# A nanobody against a DUF3247 family protein from Luteimonas

The starting design was a nanobody (VHH) modeled with its three CDRs and part of its framework against a DUF3247 family protein from Luteimonas. All structures and binding outcomes here are computer predictions, not measurements.

Target: MTRRAQRVCVEPGAIDRMTGLLPLLDEEAHVRVTLEDGRRISGVVLVKPGLQTFLDAAGNEGVNAVVKLDDVDGSGEARSYWLDTFVEVTRYAGTGTDDRIG

Starting binder: QVQLQESGGGLVQAGGSLRLSCAASGSIEGIVFVGWYRQAPGKQRELVAAIVVGRLKVYANSVKGRFTISRDNAANTVYLQMNSLKPEDTAVYYCNVYGLDSEGSYKRYWGQGTQVTVSS

In silico complex, binder last:
């Protein structure tokens, strides 16, 4: 196990919350995401994310997932996000007019 | 399809112990976790213990040190050993399997629940 993350989840509530978000993140889904810092972004799910174990900087093992979104805010760029930072996920029609924060 | 059957619930005095069992039939190819939830009257259902991605055991703070989750892969069964039970552990306990089905969709399977009642 060599995967590293800045933050890992070991609390059942956080893990349960992440499991509620995963079904919304199907490959090719157009999603709008609210991040824990209040930003709202949109993009297209590149690959279905899955929960995995990671080590944090202190060597603690916990759970997270990497979410890869394409065309973030209409940019044409793909970006990776940590699932534990997602507060809310909704599907939408993909108008391309959402926040353009890259 | 996966079917889950819980057993082992009942009435027990505070300080006592119970062992819950969850026998699974059928198969899930991409298991994310197996675990136990509980729901007390008037409260939201909460995850109390799980084995995540095949190895990592997690516990709610309210049960750490008192509850132990384990599994028997050969018997396709998950257990919850509950020691030092308190009245606040009174709830319906549900077994849950969460994972990917053969079509790559996330699926969640529930048992019907088993009542645990802890008298003071």

Numbering runs sequentially along each chain rather than by an antibody scheme. The binder's framework residues Y37 and L47 sat on the target's helical face around P12 and D16. CDR3 followed that face past target T19, L22 and P23 to the loop at K48. CDR1 touched target T19 and L51, while CDR2 spread from target V10 and I15 to the strand residues T53 and E61 to V63. Each variant was made from the baseline, the best design up to that point.

## The CDR1 and CDR2 side

V58I yielded a binder predicted to grip the target less firmly than the starting design. In CDR2, valine had packed on target V10 and I15, whereas isoleucine kept only I15. The extra carbon apparently fitted poorly in this setting, and the mutation was set aside.

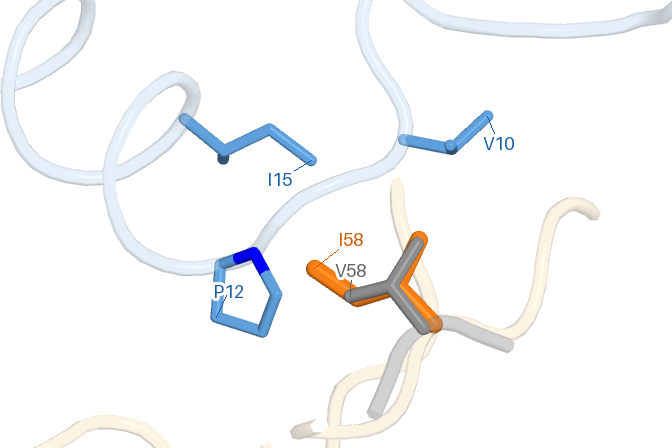
V58I near target V10, P12 and I15, with the old side chain gray, the new one orange and target residues blue. In every panel, a dashed line is a polar contact in that particular model; a bond that most other predictions lack is treated as absent in the text.

When V32Y and R55S were modeled together, the complex was destabilized. Binder position 32, in CDR1, traded target L51 for G50, which has no side chain to pack against, and serine in CDR2 gave up arginine's salt bridge to target E61. Either loss could have mattered, and new packing by binder F33 and V53 did not rescue the variant.

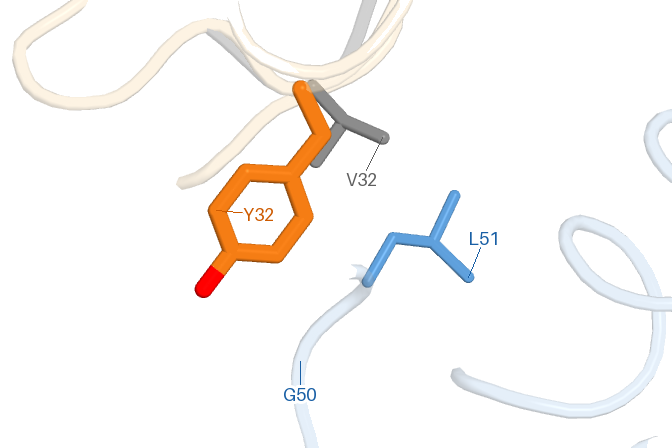
V32Y beside target G50 and L51.

## CDR3 and its neighbors along the helical face

With Y98F, the binder's predicted affinity rose. This CDR3 tyrosine had packed on target T19 and hydrogen-bonded to its backbone. Phenylalanine lost the bond but packed on L22 and P23 as well as T19, suggesting that a plain hydrophobic ring suited this patch better than one anchored by a hydroxyl. Y98F entered the baseline.

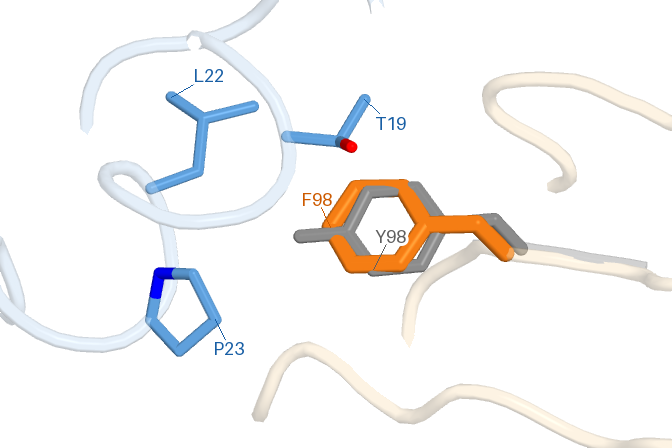
Y98F with target T19, L22 and P23.

The variant carrying K107R and R108N in CDR3 lost predicted affinity. Binder position 107 had no steady target contact as lysine or arginine. At 108, asparagine lost arginine's hydrogen bond to target T19, probably for lack of reach. That was the likelier cause, though the pair did not isolate it.

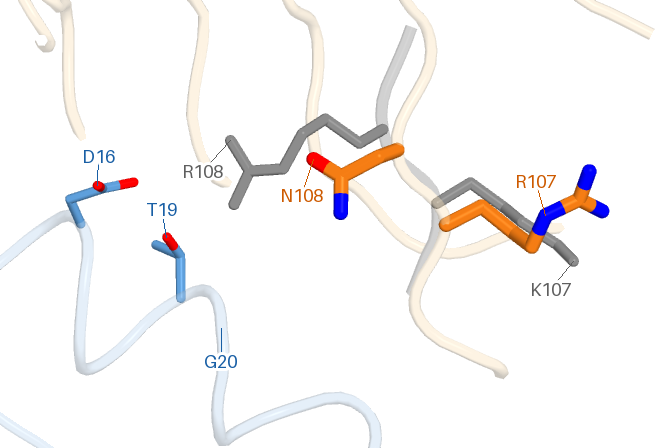
R108N and K107R, shown with target D16, T19 and G20.

For L56Y with F98Y, predicted binding got much worse. In CDR2, leucine had touched target G62, while tyrosine spread over T53 and E61 to V63 and hydrogen-bonded to the E61 backbone. However, binder Y98 missed target L22, V58 left target V10, and Y106 left target P23. Binder R108 exchanged its bond to target T19 for a salt bridge with D16. The gains on the strands may have come at the expense of the fit elsewhere.

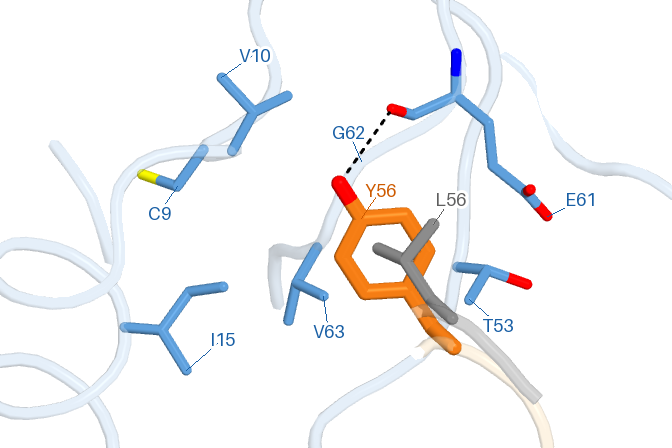
L56Y among target C9, V10, I15, T53, E61, G62 and V63.

Y59F with F98Y gave a binder expected to hold the target less firmly than the baseline. Either ring at CDR2 position 59 only grazed target P12. Binder Y98 recovered its bond to the target T19 backbone and lost L22 and P23, reversing the earlier change and again pointing to a preference for phenylalanine.

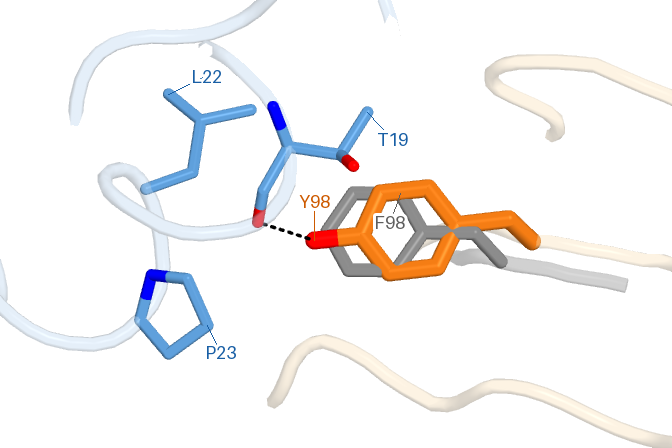
F98Y with target T19, L22 and P23.

When R108T was modeled alone, the complex was greatly destabilized. Threonine made no steady target contact, so the hydrogen bond to target T19 vanished. This isolated the value of the binder's arginine, whose length and positive charge near target D16 may both have helped. The contacts did not explain why this cost more than K107R with R108N.

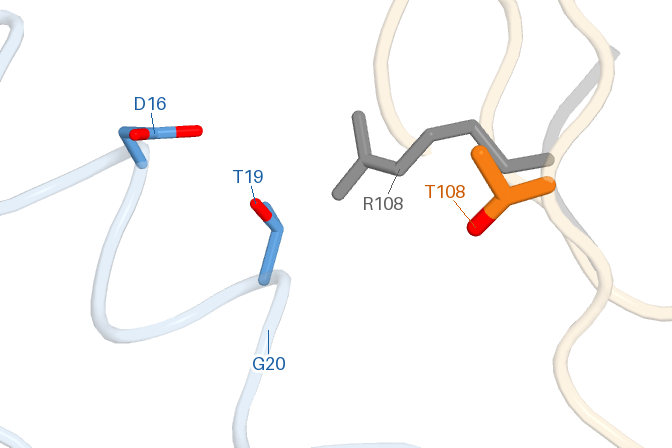
R108T near target D16, T19 and G20.

## Hydrophobic packing from V10 to the K48 loop

With F33L and V58I together, predicted affinity went up. In CDR1, phenylalanine had packed on target T19, whereas leucine only brushed I15 and T19. Binder I58 now kept target V10 and I15 and added P12. Since V58I alone had hurt the starting design, its effect may have depended on the smaller residue at 33 or on F98, or F33L may have supplied the gain. Both mutations joined Y98F in the baseline.

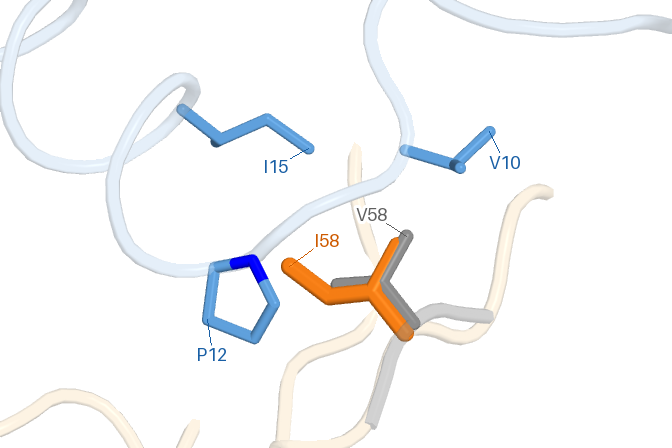
V58I against target V10, P12 and I15.

The F98L and S105I variant lost affinity in the model. Leucine at binder position 98 kept target T19 but no longer reached L22 or P23, so hydrophobicity without the ring's breadth seemed insufficient. Position 105, also in CDR3, merely went from skimming target K48 to skimming D26.

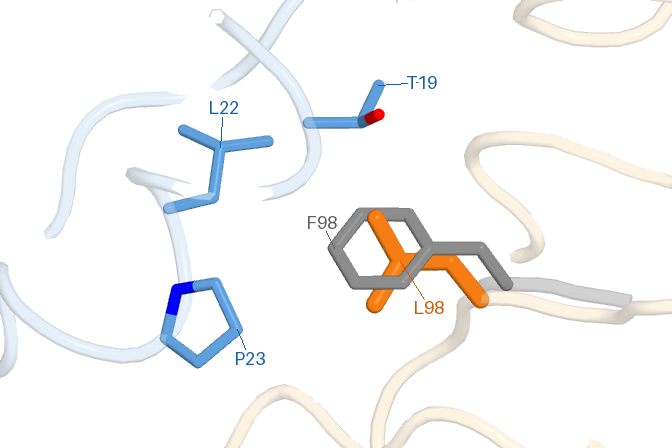
F98L with target T19, L22 and P23.

As for Y106P, predicted binding became far worse. This CDR3 tyrosine had packed on target L22, P23 and K48 and hydrogen-bonded to the P49 backbone; proline retained only P23. Binder F98 also lost target L22, and binder G104 lost its backbone bond to target K48. Proline probably both removed a broad contact surface and distorted the loop around it.

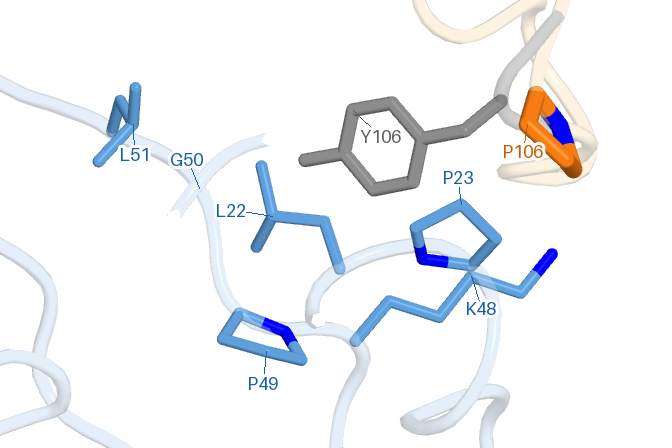
Y106P beside target L22, P23 and the K48 to L51 loop.

L33K with Y59D produced a binder predicted to grip much less firmly. Lysine packed on target I15 and T19 more closely than leucine had, and aspartate, like tyrosine, hardly touched target P12. These contacts did not explain the drop. Placing a charge against I15 may have been costly, but the two mutations were not separated.

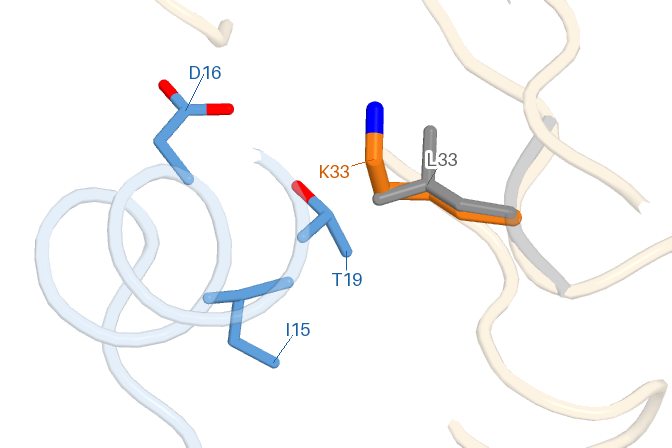
L33K near target I15, D16 and T19.

Modeling I58F with F98N left the complex much less stable. The small, polar asparagine lost all steady contact with target T19, L22 and P23. Binder F58 kept target V10 and P12 but traded I15 for E11. The whole pose shifted, with binder V32 and V53 leaving target L51 and binder V52 leaving I15. Added bulk at one site, a lost anchor at the other, or both could have moved it.

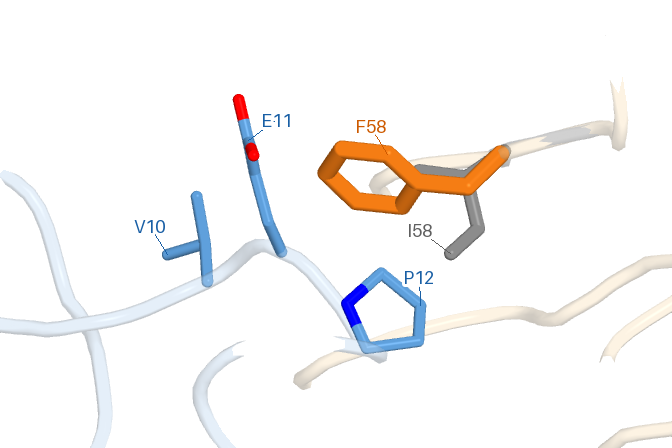
I58F with target V10, E11 and P12, the old binder laid onto the new pose.

With D101Y and Y106V in CDR3, predicted affinity fell steeply. No reliable pose emerged, so the new contacts could not be read. Binder D101 had made no steady target contact, whereas Y106 had bridged the target's helical face and K48 loop. Losing that ring was the more plausible cause, in line with Y106P.

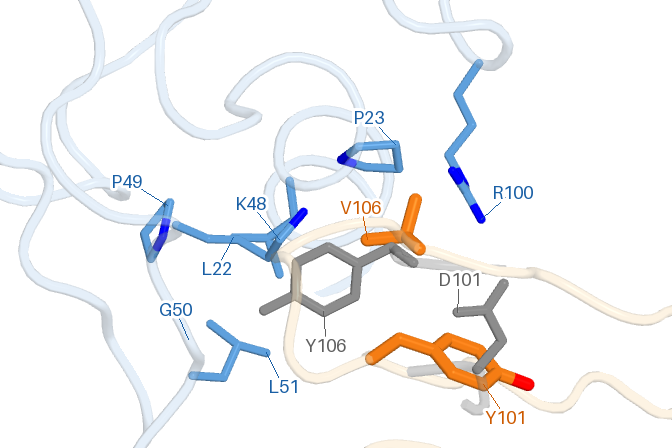
Y106V and D101Y laid onto the earlier design's pose, with target L22, P23, K48 to L51 and R100.

## The surface around I15

The I58M variant kept about the same predicted affinity. Methionine preserved isoleucine's packing on target V10, P12 and I15 and also reached V63. The site seemed to tolerate a flexible hydrophobic chain without rewarding the extra reach, and I58 stayed in the baseline.

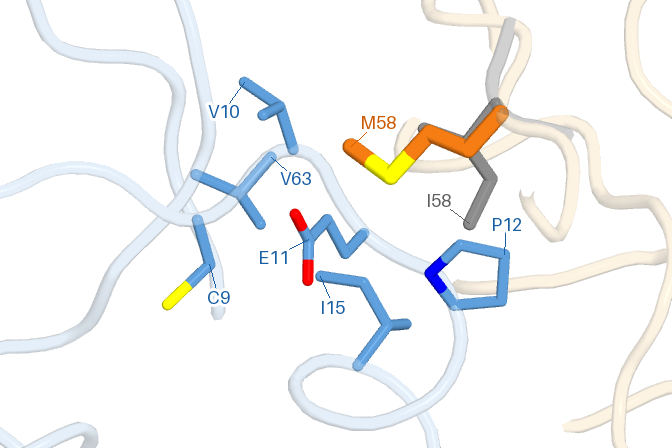
I58M among target C9, V10, E11, P12, I15 and V63.

For V52K with Y59I, both in CDR2, modeled binding got far worse, and the binder could not be placed with confidence. Binder V52 had packed on target I15, while Y59 had only lightly met target P12. A long, charged lysine in a hydrophobic contact was the natural suspect, although Y59I may have contributed.

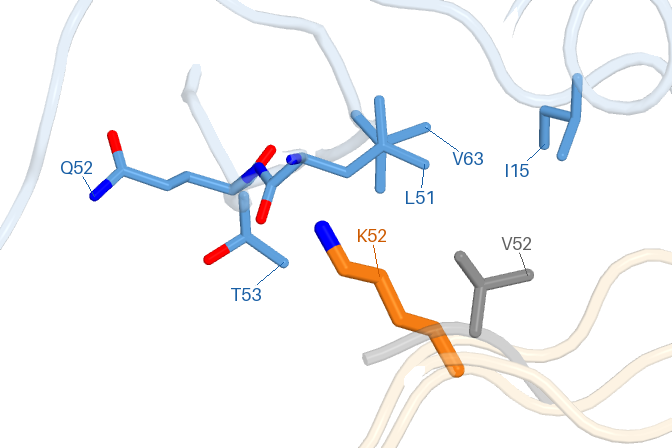
V52K laid onto the earlier design's pose, with target I15, L51, Q52, T53 and V63.

L33N yielded a binder expected to grip less firmly than the baseline. Leucine had lightly touched target I15 and T19, and asparagine just as lightly touched T19 and L51. Binder R108 gained a salt bridge with target D16, yet the variant still fell short. The contacts offered little explanation, though a polar amide may have suited these largely nonpolar surroundings less well.

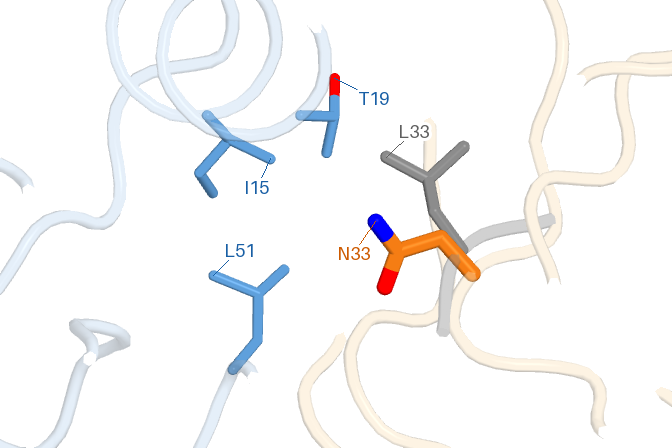
L33N near target I15, T19 and L51.

## What the target wants from a binder

The best design carried F33L, V58I and Y98F. It was predicted to bind far better than the start, with a confidently modeled interface.

Final binder: QVQLQESGGGLVQAGGSLRLSCAASGSIEGIVLVGWYRQAPGKQRELVAAIVVGRLKIYANSVKGRFTISRDNAANTVYLQMNSLKPEDTAVYYCNVFGLDSEGSYKRYWGQGTQVTVSS

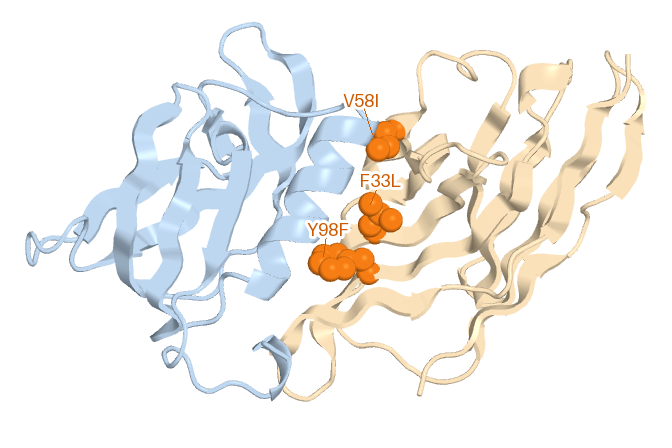
The whole final complex, target pale blue and binder pale orange, with side chains that differ from the start as orange spheres.

The predictions favor two aromatic rings in CDR3: phenylalanine at 98 across target T19, L22 and P23, and tyrosine at 106 linking L22 and P23 to the K48 loop. They also favor arginine at 108, reaching target T19. Binder position 58 suits isoleucine or methionine against target V10, P12 and I15, at least alongside L33 and F98.

The evidence is weaker for binder V32 on target L51, V52 on I15, L56 on G62 and the R55 salt bridge to E61, since these were changed only in pairs. Binder Y37 and L47, at target D16 and P12, and V53, on L51, were never varied.

The predictions argue against removing the ring at binder position 98 or 106, restoring the hydroxyl at 98, shortening R108, or putting polar or charged side chains at 33 and, more tentatively, 52. Extra contacts alone were no guarantee of better predicted binding, and pairs that brought new aromatic bulk to 32, 56 or 58 all fared worse.